Student: The site on CRISPR-associated endoribonuclease Cas2 has a lone tryptophan, which a 94-residue minibinder meets with an alanine from its helix.

Target: MSSKKWYLLSYDIRDPKRLRRAAKAILGRGERVQYSVFRCRLTKVQLEKLLWEMGKFLQEEDSLMVIGLCGSCVRRIEQIGEHVEWPEIEDTFDII

Starting binder: MIDFFVPIREIETNQYVFFYFRLDENGLTARFDDADDDDDEDDYIPIYFINAKKYNPLEQVEKAASAFAAAIFYGAPFEIDIFTSDGEHYHYHH

The predicted pose of the binder on its target:
Amino acid sequence: MSSKKWYLLSYDIRDPKRLRRAAKAILGRGERVQYSVFRCRLTKVQLEKLLWEMGKFLQEEDSLMVIGLCGSCVRRIEQIGEHVEWPEIEDTFDII
Amino acid sequence: MIDFFVPIREIETNQYVFFYFRLDENGLTARFDDADDDDDEDDYIPIYFINAKKYNPLEQVEKAASAFAAAIFYGAPFEIDIFTSDGEHYHYHH
């Protein structure tokens, strides 16, 4: 079983219909951080499935950027940006 | 092969994060400017563009830096500076 990992996804899509479709696909598996930037906690298989789904409608002029974040990278992000934590709700066994 | 030094500043708090980017034949990678780089292995972060337009190198770095900034500062306004290894400097507001 593959472990989940944080990914940043960002698209550059000018067509309004494809833009809405891309946002919907990603929001089903993650959350928006900024206008065209999302964070998703996915296994490798889940990421590949999302990318395959998006590939069905993305056109030559569209782009999608994918950044896989290791745990140390995520911790550094949390330390620097004290505004937002990166929740691991499903990974908590016994906090207290 | 091109290297980029990228300071990112959150405007309201004046907090900084610093990245190095490298673009070579294998693609674009980033790493934090880490004061304790002898701590562990280098934590290079590969950045992929899928079904991409042909972004020039500067555009690729700016887009990646913006995504990192959004993740770190989560919607707060920020500025990005990009210094290239051949001596050019670019500035972006977000």

Tutor: That is target W86. Nearby, binder strand 4 pairs with the target strand carrying L64 and V66. All structures and outcomes here are computer predictions, not measurements.

Student: Round 1 is Y55D. Binder loop residue Y55 hydrogen-bonds to target D12 and rests on S63. Is binding preserved, improved or reduced?

Tutor: Preserved, by prediction, so the starting design remains the running best. Aspartate keeps no steady contact, suggesting the tyrosine's contacts add little.

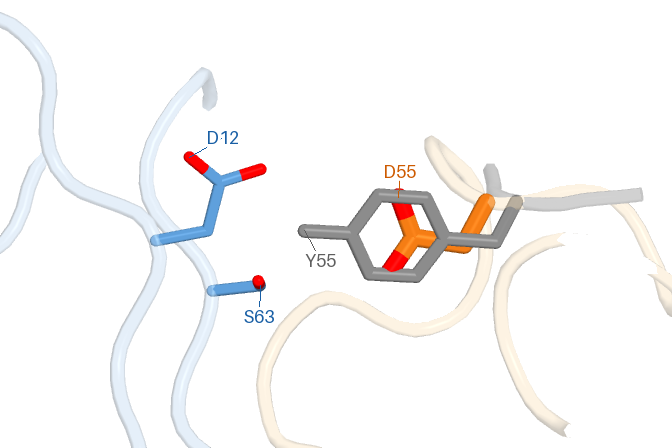
Y55D beside target D12 and S63, with the old side chain gray, the new one orange and target residues blue. Only one of the repeated predictions is pictured each time, with dashes for its possible hydrogen bonds; some don't hold up in repeat predictions, and the text doesn't count them.

Student: Binder F68, in helix 1, leans on target I67. Say whether F68Y raises binding.

Tutor: It doesn't; predicted binding falls sharply, and the complex has no reliable arrangement. The added hydroxyl may be too bulky or polar for this hydrophobic spot. Y68 is discarded.

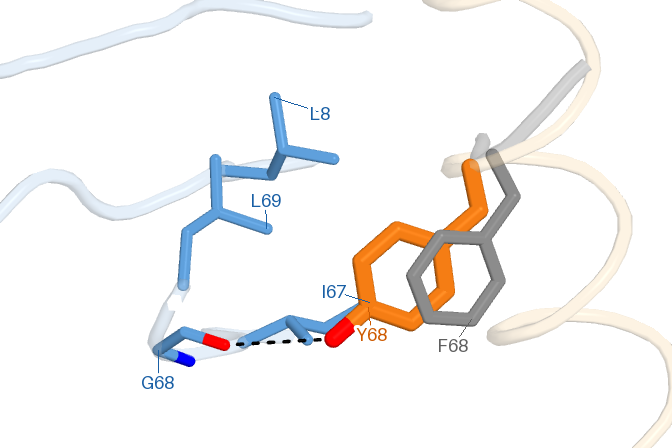
F68Y near target L8, I67, G68 and L69.

Student: Binder loop residue D43 hydrogen-bonds to target S72 and forms a salt bridge with R76. Would D43Y tighten or loosen the grip?

Tutor: Tighten it, in the model, making this the running best. Tyrosine only grazes target S72, C73 and R76, so the contacts don't explain the gain. Evidently that salt bridge is dispensable.

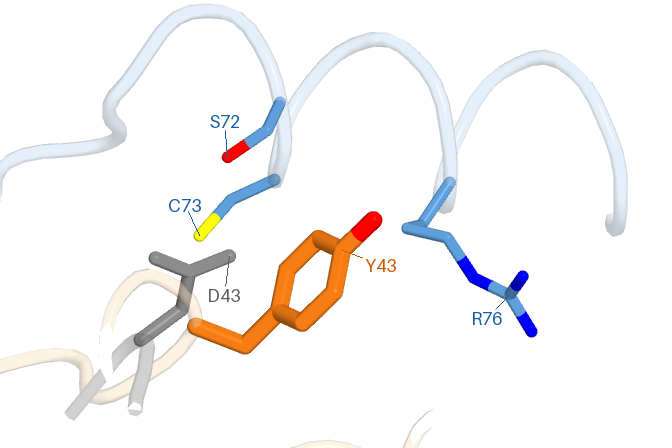
D43Y beside target S72, C73 and R76.

Student: Binder P46, in strand 4, brushes target V66, I67 and G68. Does P46T make it bind better?

Tutor: No, it is predicted to bind far worse, so proline stays. Threonine brushes the same residues, while binder Y74 loses a hydrogen bond to target E31. Nothing local explains so large a drop.

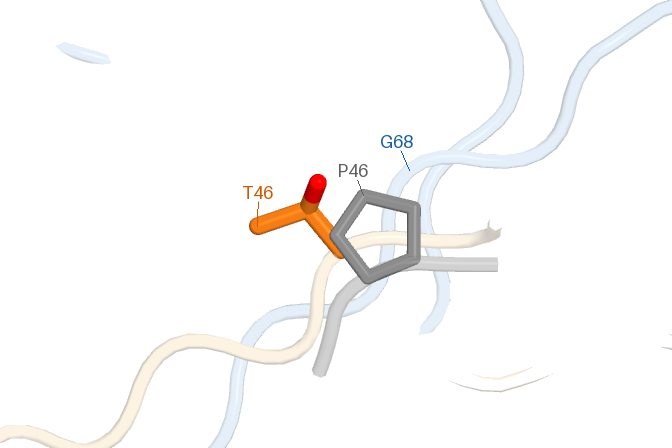
P46T beside target G68.

Student: Binder I47, on the same strand, sits against target M65 and I67. I only have budget for improvements. Does I47L qualify?

Tutor: It doesn't; predicted binding plunges. Leucine keeps target I67 but loses M65. Isoleucine branches nearer the backbone, which favors strands and probably fits this surface better, so it stays.

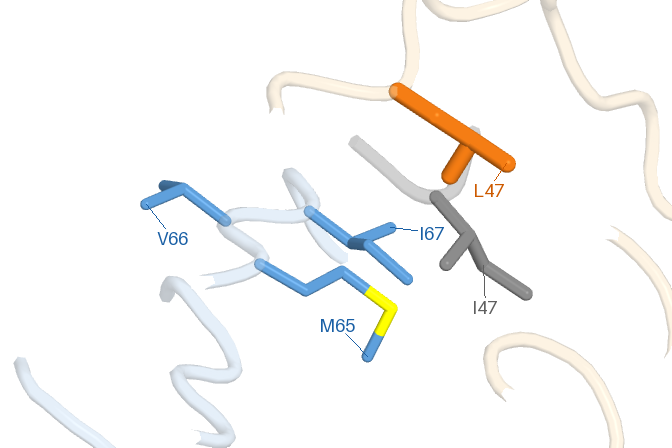
I47L beside target M65, V66 and I67.

Student: Round 6 combines Y55K, A67V, F68W and A71V. Binder Y55 hydrogen-bonds to target D12 and S63. In the helix, A67 skims target L8, V37, M65 and I67, F68 contacts L8 and I67, and A71 contacts L8 and W86. Would these raise or lower binding relative to the running best?

Tutor: Lower it greatly, by prediction, leaving no dependable pose. Enlarging three helix residues may overcrowd that face, but no single change can be blamed. None is kept.

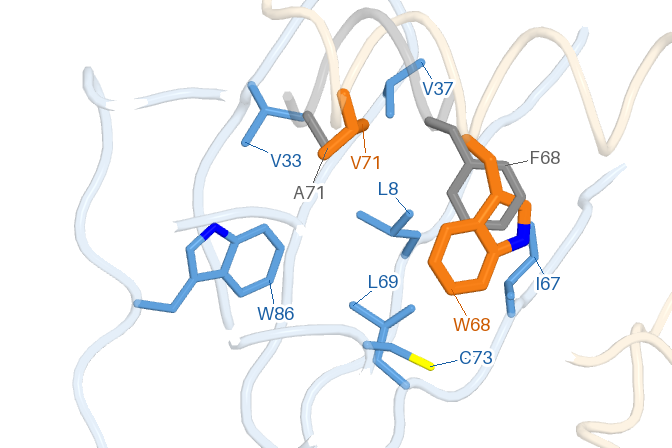
A71V and F68W among target L8, V33, V37, I67, L69, C73 and W86.

Student: Binder I45, in strand 4, rests on target C73. Is binding preserved, improved or reduced with I45R?

Tutor: Heavily reduced in the model, which can't place the binder with confidence. A long, charged side chain probably suits this nonpolar contact poorly. I45 stays.

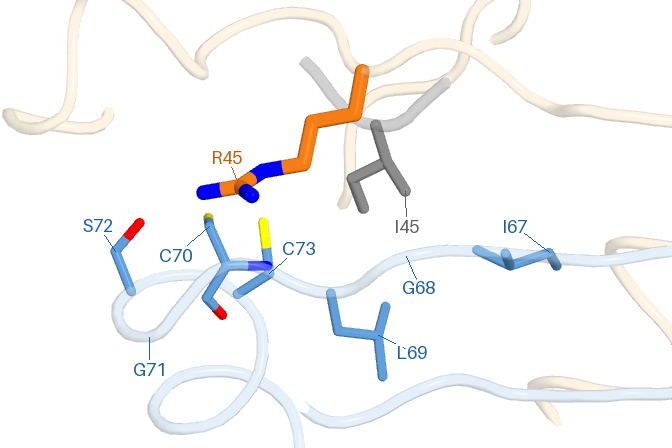
I45R laid onto the earlier design's pose, beside target I67 through C73.

Student: Next come Q15N, F32I, F49L and A64V. On the binder's strands, Q15 hydrogen-bonds to target I80's backbone, F32 covers C73 and R76, and F49 meets M65. Helix residue A64 grazes target M65 and I67. Say whether the set raises binding.

Tutor: It doesn't; predicted binding is far lower, and all are dropped. N15 loses steady contact and I32 only skims target R76 and I77, while L49 keeps M65 and V64 meets I67. Binder I47 loses target M65 and binder K63 its salt bridge to D12, despite new packing elsewhere. The shorter side chains may reach too little, though none is tested alone.

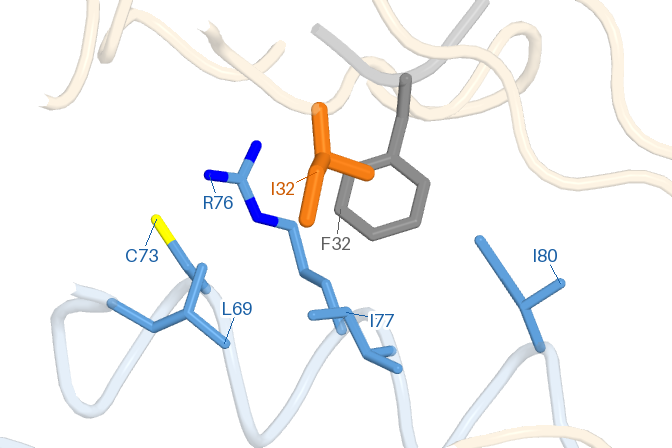
F32I near target L69, C73, R76, I77 and I80.

Student: Binder V17, in strand 2, touches target I80, and P46 brushes V66 through G68. In the loops, binder K54 hydrogen-bonds to target E61's backbone, while Y74 bonds to E31 and lies on V33 and V84. Would V17P, P46K, K54I and Y74V together tighten or loosen the grip?

Tutor: Loosen it, by prediction, so they are set aside. P17 and K46 keep similar contacts, I54 just grazes its loop, and V74 retains only target V84. Lost hydrogen bonds or a proline within a strand could be responsible.

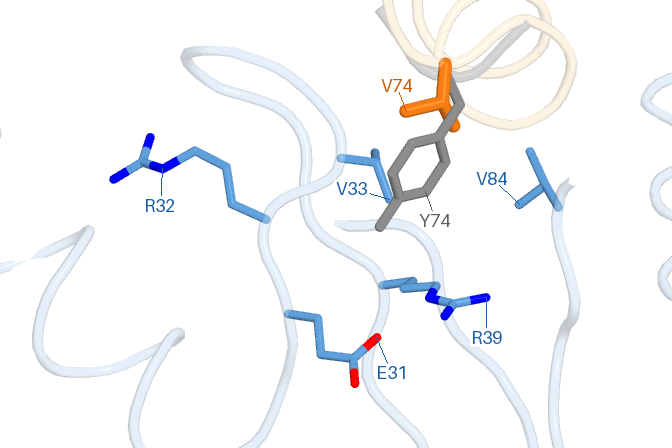
Y74V near target E31, R32, V33, R39 and V84.

Student: Binder F68 currently contacts target L8 and I67. Does F68L make it bind better?

Tutor: Yes, predicted binding goes up, and this becomes the running best. Leucine keeps target I67. Binder P46 gains a backbone hydrogen bond to target G68, and binder A67 replaces A70 against V37. A smaller hydrophobic residue may let helix and strand settle better, consistent with tyrosine's poor showing.

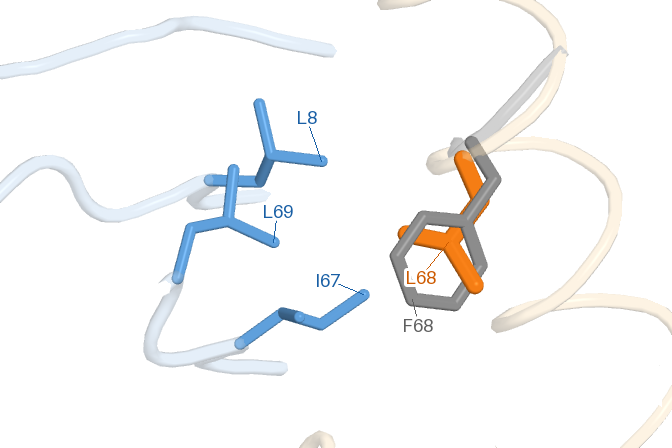
F68L near target L8, I67 and L69.

Student: Round 11 is I47V, I50V, N51D and L68P. Binder I47 contacts target M65 and I67, I50 pairs with and rests on L64, N51 hydrogen-bonds to the backbone of Q59, E60 and D62, and L68 touches I67. Does this qualify for my budget?

Tutor: It doesn't; predicted binding collapses, with no trustworthy pose. Proline may break the helix, the valines offer less surface, and aspartate cannot donate asparagine's hydrogen bonds to that acidic loop. Any could contribute, and none carries forward.

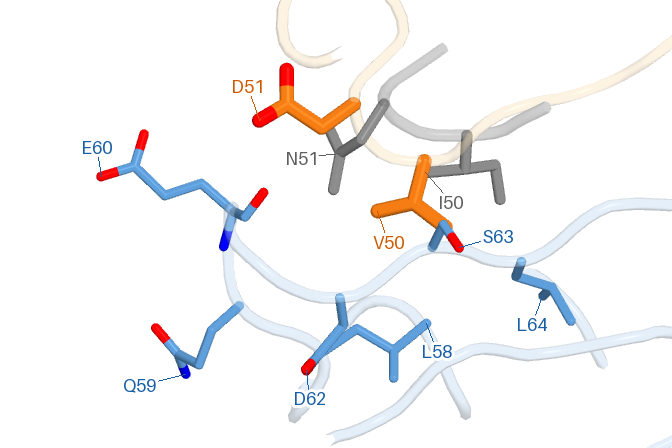
I50V and N51D near target L58, Q59, E60, D62, S63 and L64.

Student: Now P46E, Q60K, S66D and E88H. Binder P46 has its backbone bond to target G68; the other three make no steady contact. Would they raise or lower binding?

Tutor: Neither; predicted binding is about level, so the running best stands. E46 keeps the backbone bond, D66 brushes target Q34, and K60 and H88 stay clear. Binder I50 also reaches target L51. These mostly peripheral positions seem to tolerate this mix of charges.

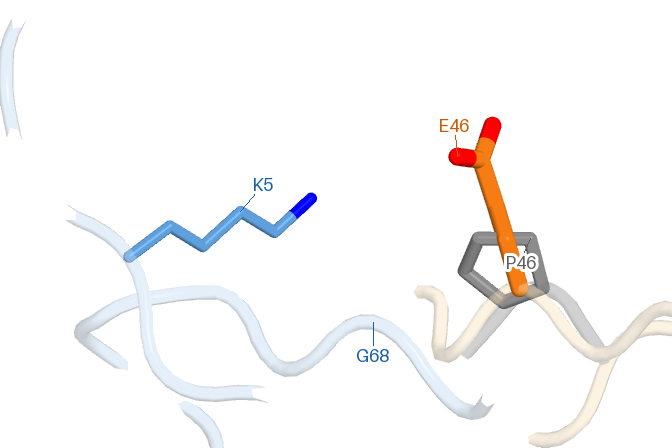
P46E near target K5 and G68.

Student: Round 13 joins T29F, P46T, A70I and F73W. Binder T29, in strand 3, has no steady contact, and P46 bonds to target G68. Helix residues A70 and F73 touch target Q34 and I80, respectively. Is binding preserved, improved or reduced?

Tutor: Improved, by prediction, and all four enter the running best. I70 lies against target V33 and V37, W73 keeps I80, T46 keeps the backbone bond, and F29 stays clear. Binder Y48 gains target L51, while Y74 loses a bond to R32's backbone. Fuller hydrophobic coverage may help, but the credit can't be divided. P46T hurt in round 4, so its effect may depend on its background, or be outweighed here.

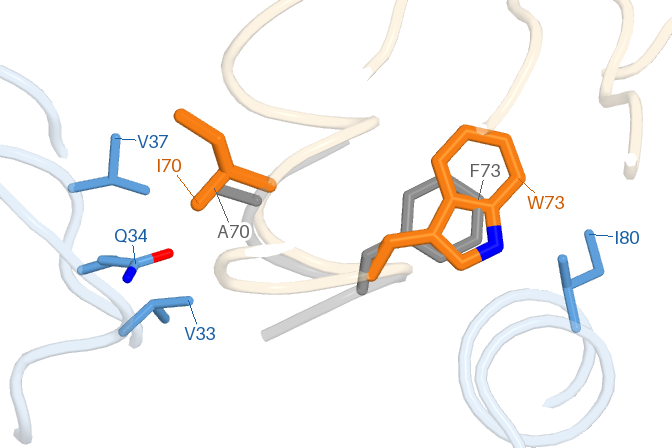
A70I and F73W beside target V33, Q34, V37 and I80.

Student: Binder K54 forms a salt bridge with target D12 and bonds to E61's backbone. Say whether K54R raises binding.

Tutor: It doesn't; predicted binding is flat, and lysine stays. Arginine holds neither contact steadily, so they probably contribute little.

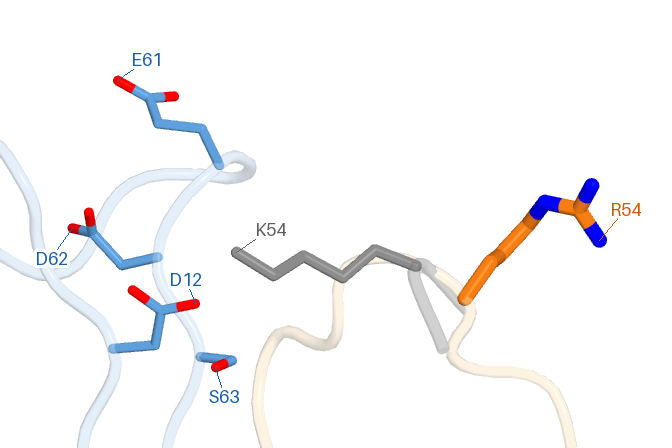
K54R near target D12, E61, D62 and S63.

Student: Binder L58, in helix 1, has no steady target contact. Would L58A tighten or loosen the grip?

Tutor: Neither, the model suggests, so L58 remains. Alanine also stays clear, and small gains and losses elsewhere seem to cancel.

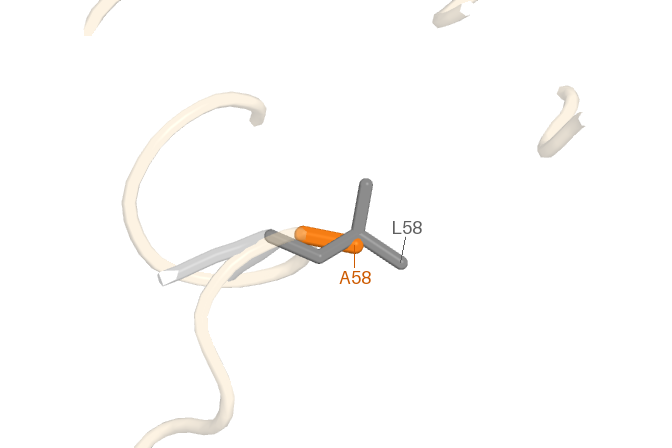
L58A, with no target residue close enough to be drawn.

Student: Binder T46 makes the backbone bond to target G68. Does T46L make it bind better?

Tutor: No, it is predicted to bind worse, and threonine stays. The backbone bond survives, while binder N51 stops resting on target E60. The contacts offer no clear explanation.

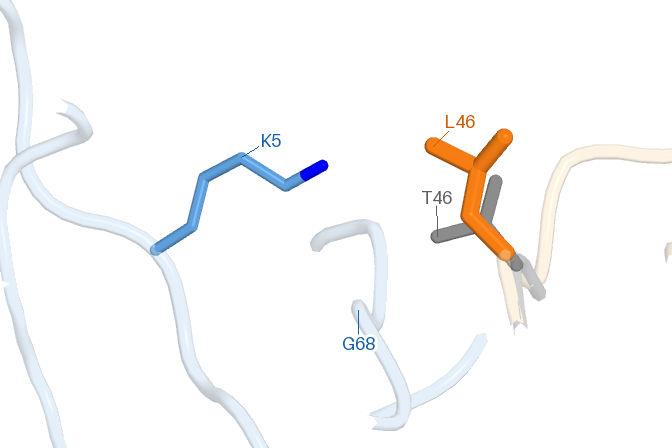
T46L near target K5 and G68.

Student: Which design comes out best overall?

Tutor: Round 13's, carrying T29F, D43Y, P46T, F68L, A70I and F73W. Its modelled interface is confident, and its predicted binding is far better than the start's.

Final binder: MIDFFVPIREIETNQYVFFYFRLDENGLFARFDDADDDDDEDYYITIYFINAKKYNPLEQVEKAASALAIAIWYGAPFEIDIFTSDGEHYHYHH

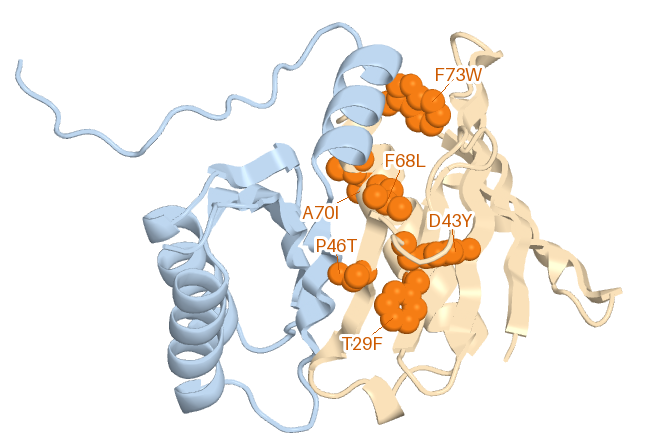
The final complex, with the target pale blue, the binder pale orange and the side chains that differ from the start as orange spheres.

Student: So what does this target want?

Tutor: The predictions favor a strand whose backbone, at binder positions 46, 48 and 50, pairs with target G68, V66 and L64. They favor isoleucine at binder 45 against target C73, and at 47 against M65 and I67. On the helix, they prefer leucine at 68 to phenylalanine or tyrosine.

The best design also puts binder I70 on target V33 and V37, A71 against L8 and W86, I72 and W73 on I80, F32 over C73 and R76, and N51 against the acidic loop's backbone, though none is tested alone. Tyrosine beats aspartate at binder 43, while the polar contacts of 54 and 55 appear optional. The predictions argue against arginine at 45, leucine at 46 or 47 and, less certainly, crowding the helix at 67, 68 and 71 or putting proline in it.